The target is a demethylase from Bacillota.

Target sequence: MSIRKMKIQQGYIVYQIPAEEIVKLREADCFGNLCDSCNQTIEDTYYIPVLNWGMCKKCFDEWKETAIFYKEDTDFEELNIHWIEKWCDRLNISMTNTTFH

Starting minibinder sequence: DKFEEQYKELLKEVPNLPLDEAKMKINRFAKFFVVDLHSQVKDEEQGFEFMNQVSKYGRGINHASDHEVLIARLKDYYGFKVDERPILRRQN

The two are predicted to dock like this:
């Protein structure tokens, strides 16, 4: 019952949001029910603050392999990190930090 | 409105700019624009509403047309002041 906050190798923050938690965020009108990359219906969602996108696992894995870190995008990433965490606080959604190996 | 117009303006400054590179530049300007507008958010409740509008109208494809719909919604809903000059002509 918790969101997993992780940092990918390139340096971007990502949130793995289980199906039961994404339902709460959808009810708050924070998320849609489609992967922003492939438009398929998703349950478990990978939220990517630097894109402001939610992806299915397949699309996330593909993005992660090709993502490039751009310093110019960090203000936007930080903004979206700030607000997803405020939503989690408001909705009483717990979060764990996962060290990415 | 006007990804094509913005791309044509970019080509005047950077001839032969590839389409993918142009999309990345326009998308980055859209990100800067959202951060700049957020500086006008007055309190936490307005911040939540601001981010819902960004997600609803700016989450999809990062084209100039999506960007303009987002701008129009933020203007209408919050009365935010918006710099409507083409992206390349904006100061800072």
């Amino acid at each position: 019952m918790s969101i997993r906050k992780m940092k990918i190798q390139q340096g971007y923050i990502v949130y793995q949001i289980p199906a039961e938690e994404i339902v709460k965020l959808r009810e708050a009108d924070c998320f849609g029910n489609l992967c922003d990359s492939c438009n398929q219906t998703i349950e478990d969602t990978y939220y990517i603050p630097v894109l402001n996108w939610g992806m299915c696992k397949k699309c996330f894995d593909e993005w992660k392999e090709t993502a490039i870190f751009y310093k110019e995008d960090t203000d936007f990433e930080e903004l979206n990190i700030h607000w997803i965490e405020k939503w989690c606080d408001r909705l009483n959604i717990s979060m764990t930090n996962t060290t990415f190996h | 409105d006007k990804f094509e117009e913005q791309y044509k303006e970019l080509l005047k400054e950077v001839p032969n700019l590839p389409l993918d590179e142009a999309k990345m530049k326009i998308n980055r300007f859209a990100k800067f624009f959202v951060v700049d507008l957020h500086s006008q958010v007055k309190d936490e409740e307005q911040g939540f509403e601001f981010m819902n509008q960004v997600s609803k109208y700016g989450r999809g494809i990062n084209h100039a047309s999506d960007h303009e719909v987002l701008i129009a919604r933020l203007k209408d809903y919050y009365g935010f002041k918006v710099d409507e000059r083409p992206i390349l002509r904006r100061q800072n």

All structures and outcomes here are computed predictions, not measurements, and real binding may differ.

The first variant carries D20E, in binder helix 2, where D20 makes no lasting contact with the target. The replacement yields a binder predicted to grip the target about as firmly as the starting design. E20 also stays clear of the target, so a slightly longer side chain of the same charge probably has little to act on. The starting design is retained.

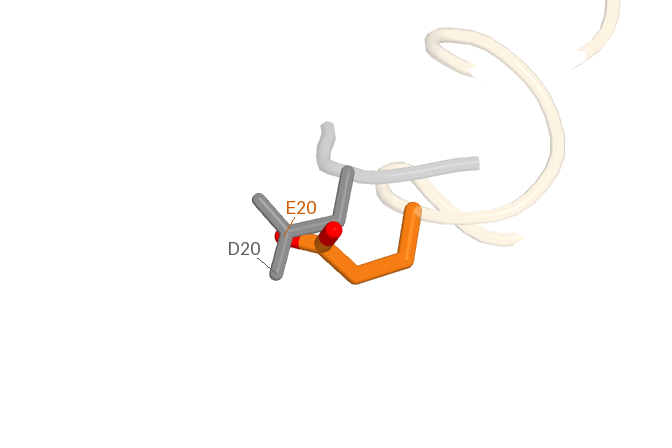
Close-up of D20E, with the old side chain gray and the new one orange; target residues, blue in close-ups, are too distant to be drawn here. Throughout, dashed lines are the polar contacts of just the one model drawn; the text follows the consensus of the predictions, so the two can differ.

The N52K+P86E variant is also built from the starting design. Binder N52, in helix 3, only grazes target A28, D29, C30 and W87, while P86, in helix 4, has no stable target contact. The variant is predicted to be the stronger binder and becomes the best design so far. K52 lies against target D29 and W87, and lysine plausibly suits this site by offering a hydrocarbon stem to the tryptophan and a positive charge near the aspartate. Elsewhere, binder R28 gains a salt bridge to target E72, while binder K56 loses one to target D29. The contributions of the two replacements cannot be separated.

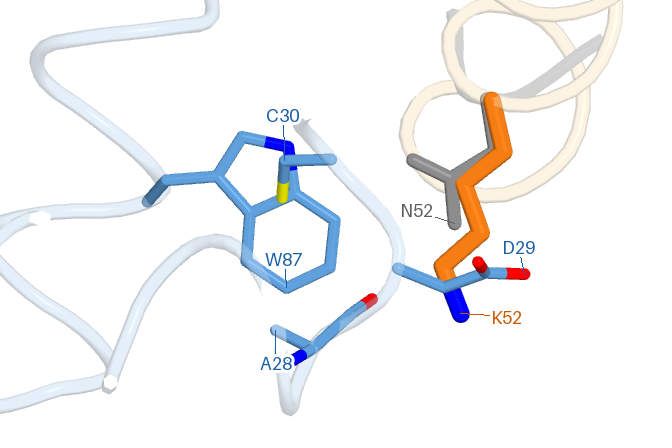
N52K beside target A28, D29, C30 and W87.

D66N alters a binder loop residue that does not engage the target. In comparison to the best design so far, the binder carrying it shows a gain in predicted affinity, and D66N is carried forward. N66 makes no persistent contact either, so the contacts do not explain why removing this negative charge helps.

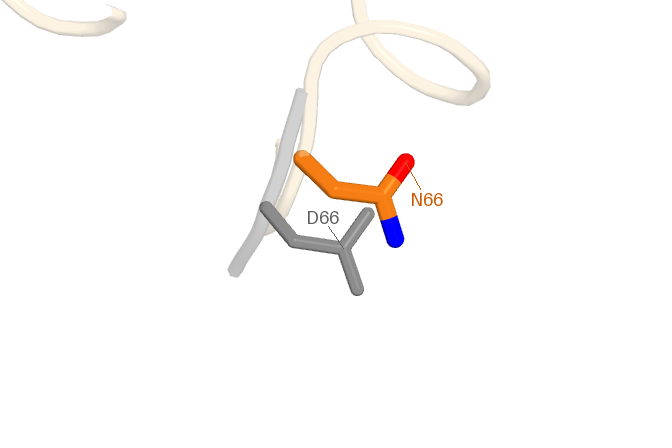
D66N, with no target residue near enough to be drawn.

F48Y+K52R changes two residues of binder helix 3. F48 rests against target W83, K86, W87 and R90, and K52 now touches target W87 and hydrogen bonds to the backbone of target A28. If the binder undergoes both replacements, its complex is expected to form far less readily, and neither is kept. Y48 retains the packing and adds hydrogen bonds with target K86 and W87, and R52 forms a salt bridge with target D29. However, binder S55 and H63 lose their hydrogen bonds to target N52 and N39. The larger side chains may shift the helix, gaining local contacts at the expense of others along it.

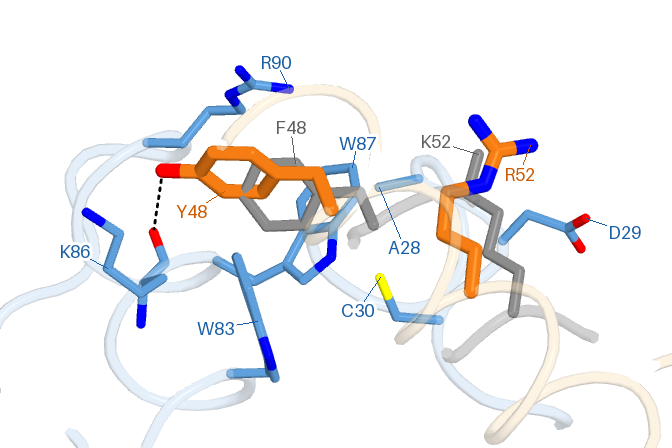
F48Y+K52R among target A28, D29, C30, W83, K86, W87 and R90.

E44D+R59A also lies in helix 3. Binder E44 contacts target W83 and forms a salt bridge with target K86, while binder R59 brushes the target loop at C30, F31, G32 and D36. Once both replacements are in the sequence, predicted affinity is much lower, and the pair is dropped. D44 keeps the salt bridge but no longer reaches W83, and A59 only skims target D36 and W53. The hydrogen bonds from binder S55 and H63 disappear again. Shorter side chains may leave the helix less well seated, though either replacement could be responsible.

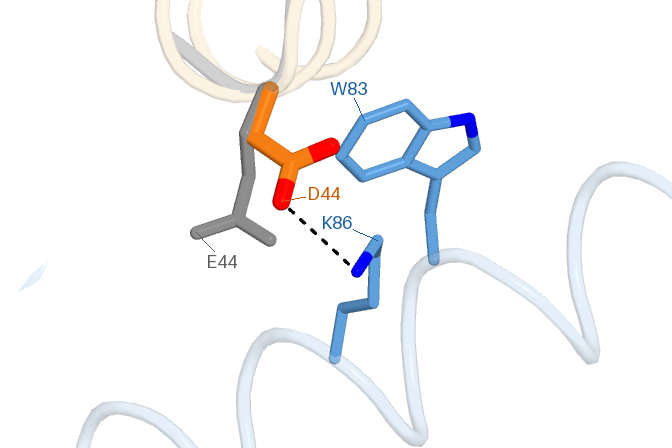
E44D beside target W83 and K86.

In R28I+G47V, the binder residues replaced are R28 of helix 2, which forms a salt bridge with target D73, and G47 of helix 3, which lightly touches target W83. The pair yields a binder predicted to grip far less firmly than the best design so far, and it is discarded. The binder cannot be placed reliably on the target, so no new contacts can be described. One possibility is that a branched valine does not fit where glycine had no side chain.

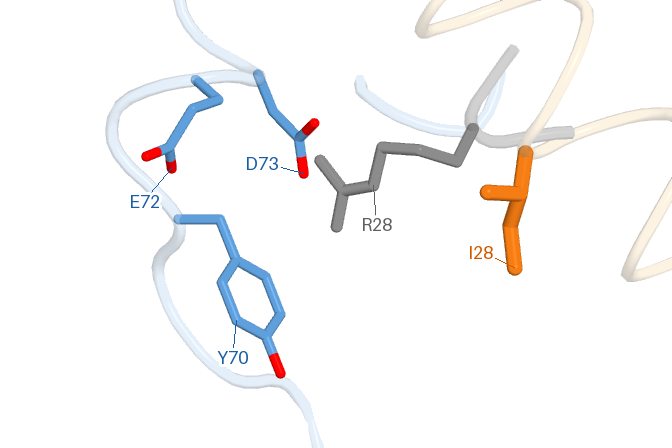
R28I with target Y70, E72 and D73.

The G47S variant, built from the best design so far, changes only that binder glycine at the edge of target W83. It is predicted to be the weaker binder, and glycine stays. S47 finds no stable target partner, and the hydrogen bonds from binder H38 to target W83 and from binder H63 to target N39 are lost. Even a small side chain here appears to disturb the fit around W83.

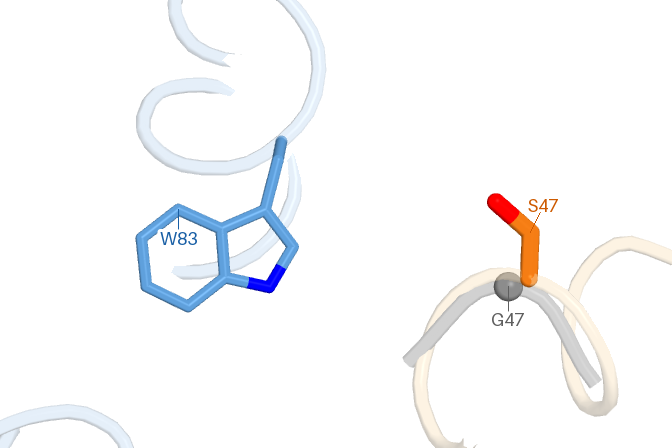
G47S next to target W83.

E45D+N62V replaces two helix 3 residues of the binder: E45, which forms a salt bridge with target R90, and N62, which leans on target W53. In comparison to the best design so far, this binder shows essentially no change in computed affinity and is not adopted. D45 hardly reaches R90, whereas V62 sits against both target D36 and W53. The added packing may offset the lost salt bridge, or neither may matter much.

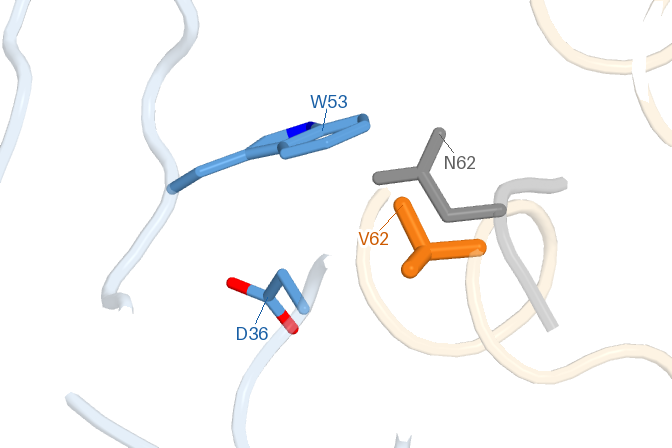
N62V with target D36 and W53.

R28V+K31T removes two positive charges from binder helix 2. Both original residues form salt bridges with target D73, and K31 also lies against target F76 and hydrogen bonds to the backbone of target V50. If the binder undergoes these replacements, the complex is predicted to form much less readily, so they are not kept. V28 has no lasting contact and T31 retains only F76. Leaving the acidic D73 with neither positive neighbor is a plausible cause, as is placing two β-branched residues, which helices tend to disfavor, a turn apart.

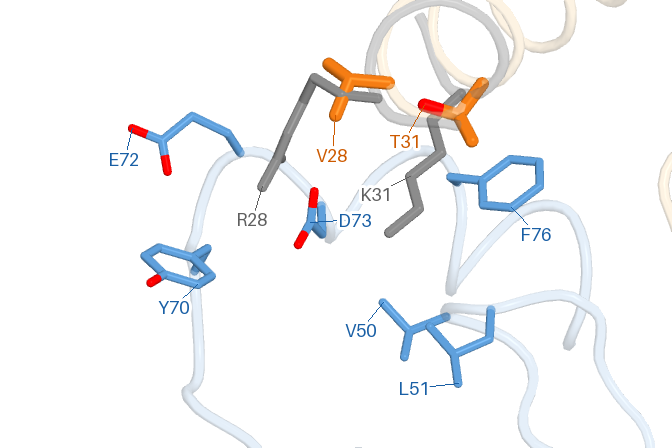
R28V+K31T with target V50, L51, Y70, E72, D73 and F76.

R28S+K81L again replaces binder R28, the partner of target D73, along with K81 in helix 4, which has no regular target contact. Once these are in the sequence, predicted affinity is higher, and the variant becomes the best design so far. Neither new residue engages the target, but packing appears between binder H38 and target W83, binder K52 and target D29, and binder R59 and target F31. Binder K31 and K52 give up their hydrogen bonds to the target backbone. The R28 salt bridge is evidently dispensable with K31 present, and the gain may reflect a small resettling caused by either replacement.

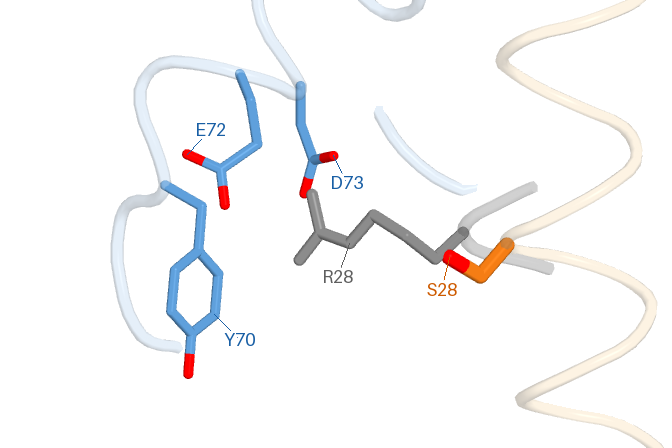
R28S with target Y70, E72 and D73.

G47F+M51E alters successive turns of binder helix 3, where G47 grazes target W83 and M51 covers target L79 and W83. It yields a binder expected to grip far less firmly than the best design so far, and it is set aside. F47 reaches target H82 and W83, and E51 keeps the neighbors of the methionine, but binder H38 loses both its packing and its hydrogen bond with W83. The new ring may displace H38, and a carboxylate probably suits this hydrophobic patch poorly.

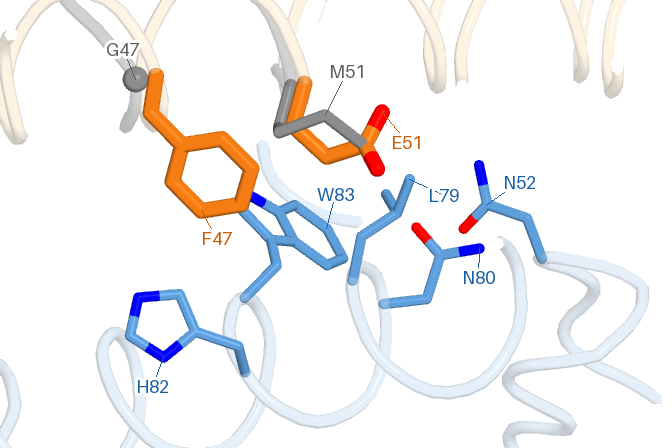
G47F+M51E among target N52, L79, N80, H82 and W83.

The K31L+E44F variant is built from the best design so far, in which binder K31 pairs with target D73 and touches target F76, and binder E44 pairs with target K86. It is predicted to be much the weaker binder and is not retained. No dependable bound arrangement emerges. Hydrophobic side chains cannot complement either target charge, which may account for the result, although neither replacement is tested alone.

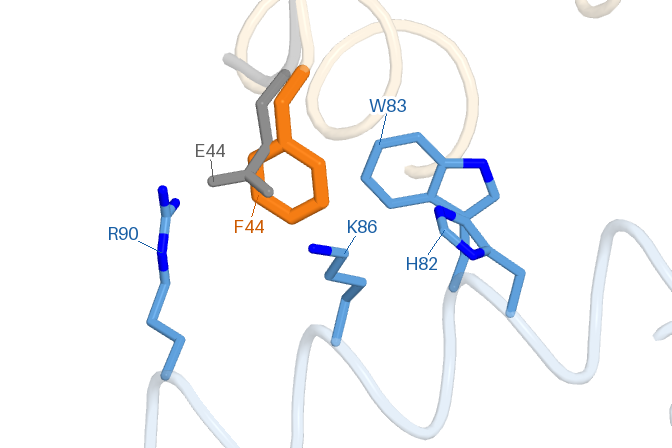
E44F, with the variant laid onto the earlier design's pose, beside target H82, W83, K86 and R90.

H38K replaces the histidine of binder helix 2 that nestles against target L79 and W83 and hydrogen bonds to the latter. In comparison to the best design so far, the binder carrying H38K shows a loss of predicted affinity, so histidine stays. K38 touches the same residues but makes no hydrogen bond. This probably explains the loss, since a histidine ring can accept a hydrogen bond from the tryptophan NH and a charged lysine cannot.

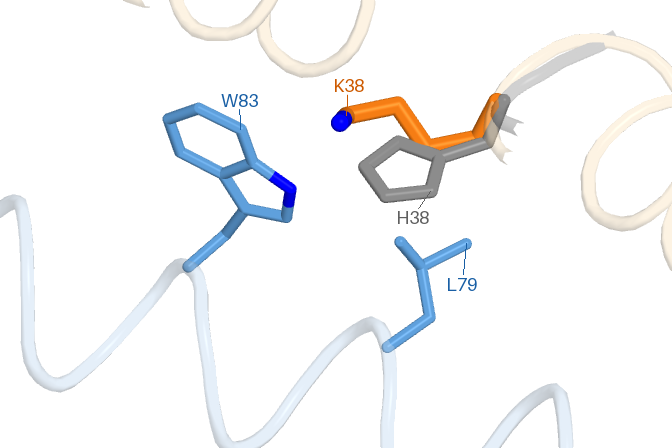
H38K beside target L79 and W83.

G47I returns to the binder glycine that borders target W83. If the binder undergoes this replacement, its complex is expected to form far less readily, and glycine is retained. I47 makes no durable target contact, binder H38 lets go of W83, and binder K52 parts from target W87. The penalty is larger than with serine, consistent with crowding that worsens as the side chain grows.

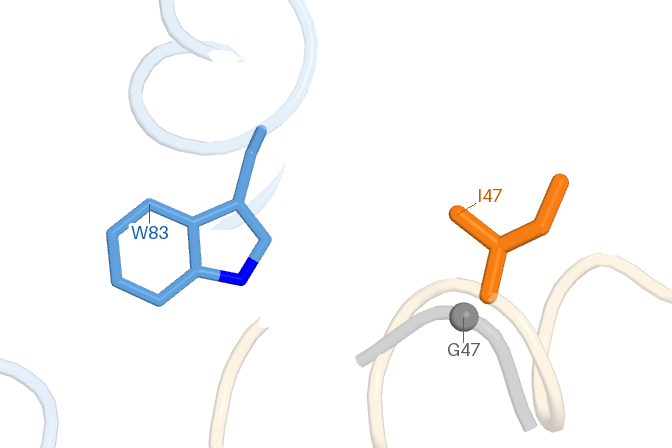
G47I next to target W83.

D20E+K31R makes two conservative replacements in binder helix 2. D20 has no target partner, while K31 forms the salt bridge with target D73 and lies along target F76. Once both are in the sequence, modelled affinity is about unchanged, and the best design so far stands. R31 keeps F76 and exchanges the salt bridge for packing against target L51 and a hydrogen bond to its backbone. A long, positive side chain thus seems able to serve here in more than one way.

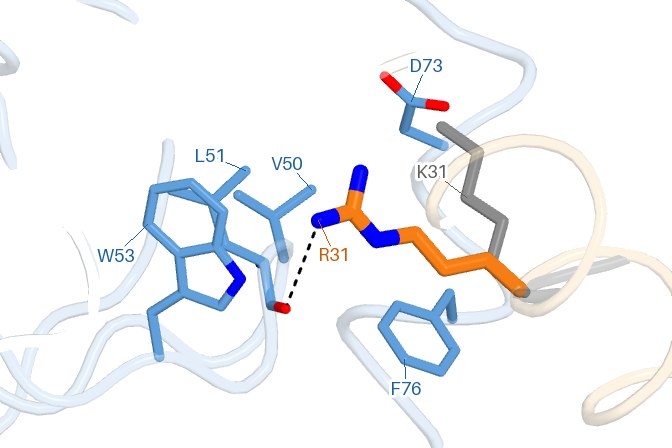
K31R among target V50, L51, W53, D73 and F76.

H63T shortens a residue of binder helix 3 that contacts the target loop at L34, D36 and N39 and hydrogen bonds to N39. It yields a binder predicted to grip about as firmly as the best design so far, and it is not carried forward. T63 only brushes L34 and N39, but the backbone of binder N62 picks up a hydrogen bond to target N39, which may compensate.

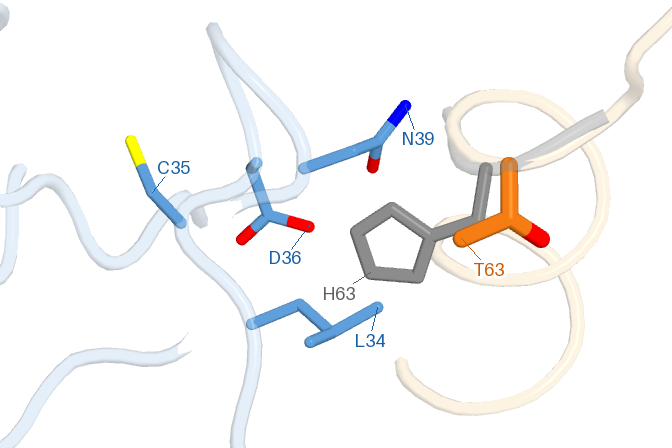
H63T with target L34, C35, D36 and N39.

The F32L+N62D variant is built from the best design so far. There, binder F32 in helix 2 skims target E72 and D73, and binder N62 lies against target D36 and W53, hydrogen bonding to D36. The variant is predicted to be the weaker binder by a wide margin and is dropped. L32 has no stable target contact, D62 hydrogen bonds to W53 but leaves D36, and binder R59 and H63 lose packing on the adjacent target loop. Repulsion between the two aspartates would fit the earlier tolerance of neutral valine, although F32L may also contribute.

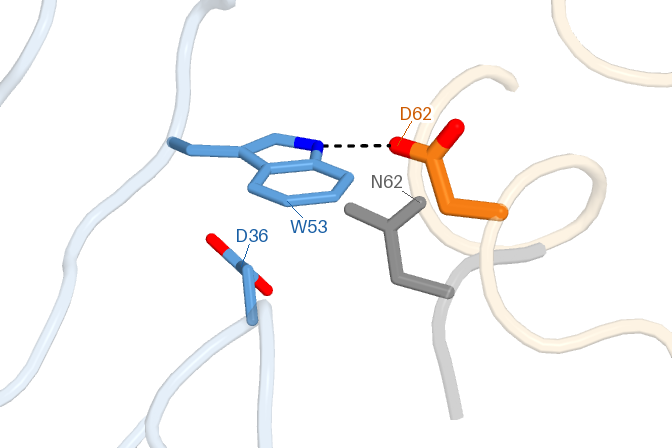
N62D with target D36 and W53.

K52N+E86P restores two starting residues. Binder K52 rests against target D29 and W87, while binder E86 does not engage the target. In comparison to the best design so far, this binder shows a loss of predicted affinity, so K52 and E86 remain. N52 hydrogen bonds to the backbone of target A28 but lacks the packing of the lysine. That packing is a likely factor, though proline could also affect binder helix 4.

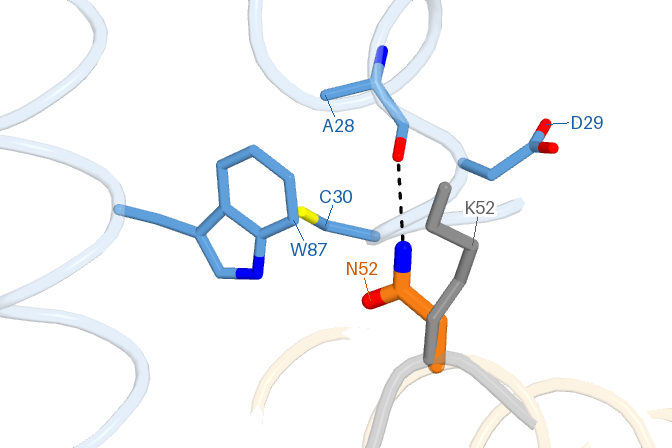
K52N beside target A28, D29, C30 and W87.

V35P+G47F replaces binder V35, which sits in helix 2 against target D75 and F76, and binder G47, at the margin of target W83. If the binder undergoes both replacements, the complex is predicted to form far less readily, and neither is kept. P35 preserves the contacts of the valine and F47 meets target H82 and W83, but binder H38 again loses its hold on W83. Crowding at position 47 may be compounded by proline, which interrupts the backbone hydrogen bonding of a helix.

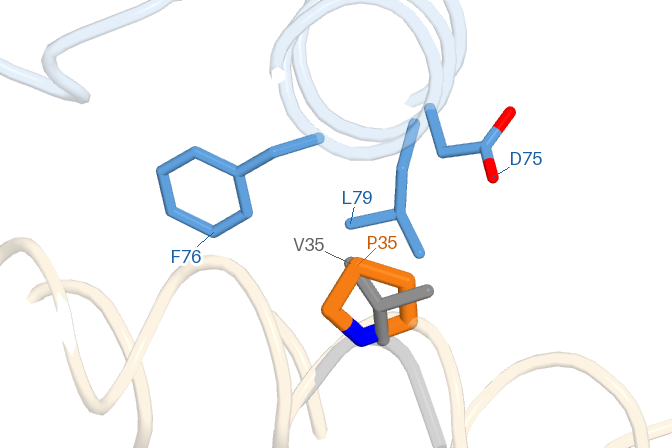
V35P beside target D75, F76 and L79.

The best design overall carries R28S+N52K+D66N+K81L+P86E. It is predicted to bind far better than the starting design, with a confidently modelled interface.

Final sequence: DKFEEQYKELLKEVPNLPLDEAKMKINSFAKFFVVDLHSQVKDEEQGFEFMKQVSKYGRGINHASNHEVLIARLKDYYGFLVDEREILRRQN

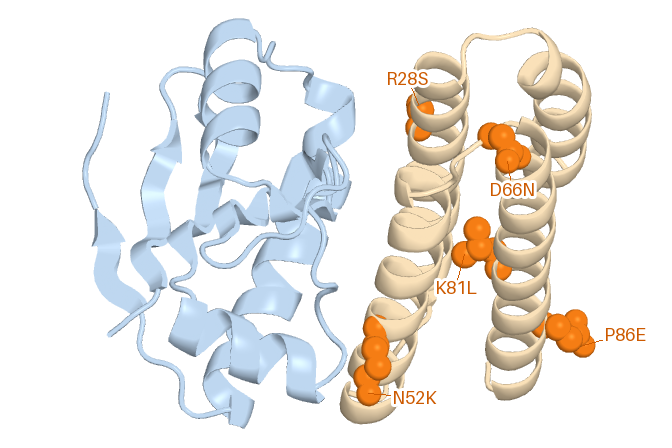
The whole final complex, with the target pale blue, the binder pale orange and the side chains that differ from the start as orange spheres.

The predictions favor a binder whose helices 2 and 3 cover the hydrophobic face formed by target F76, L79, W83 and W87. Binder V34, V35, F48 and M51 supply nonpolar packing, H38 adds a hydrogen bond to target W83, and glycine at binder position 47 appears to leave room for that arrangement. Around this core, the favored binder residues are a long positive side chain at 31 near target D73, glutamate at 44 facing target K86, and lysine at 52 against target D29 and W87. Further along helix 3, binder S55 hydrogen bonds to target N52, while binder R59, a neutral residue at 62 and histidine or threonine at 63 meet the target loop from C30 to N39.

The predictions disfavor every replacement tried at binder position 47 and lysine at 38. With less certainty, because these were changed in pairs, they also disfavor acidic residues at 51 or 62, uncharged residues at 31, shorter residues at 44 and 59, larger ones at 48 and 52, and proline at 35. Added contacts do not by themselves improve predicted binding, and the favored S28, N66, L81 and E86 suggest that binder positions with no lasting target contact also deserve attention.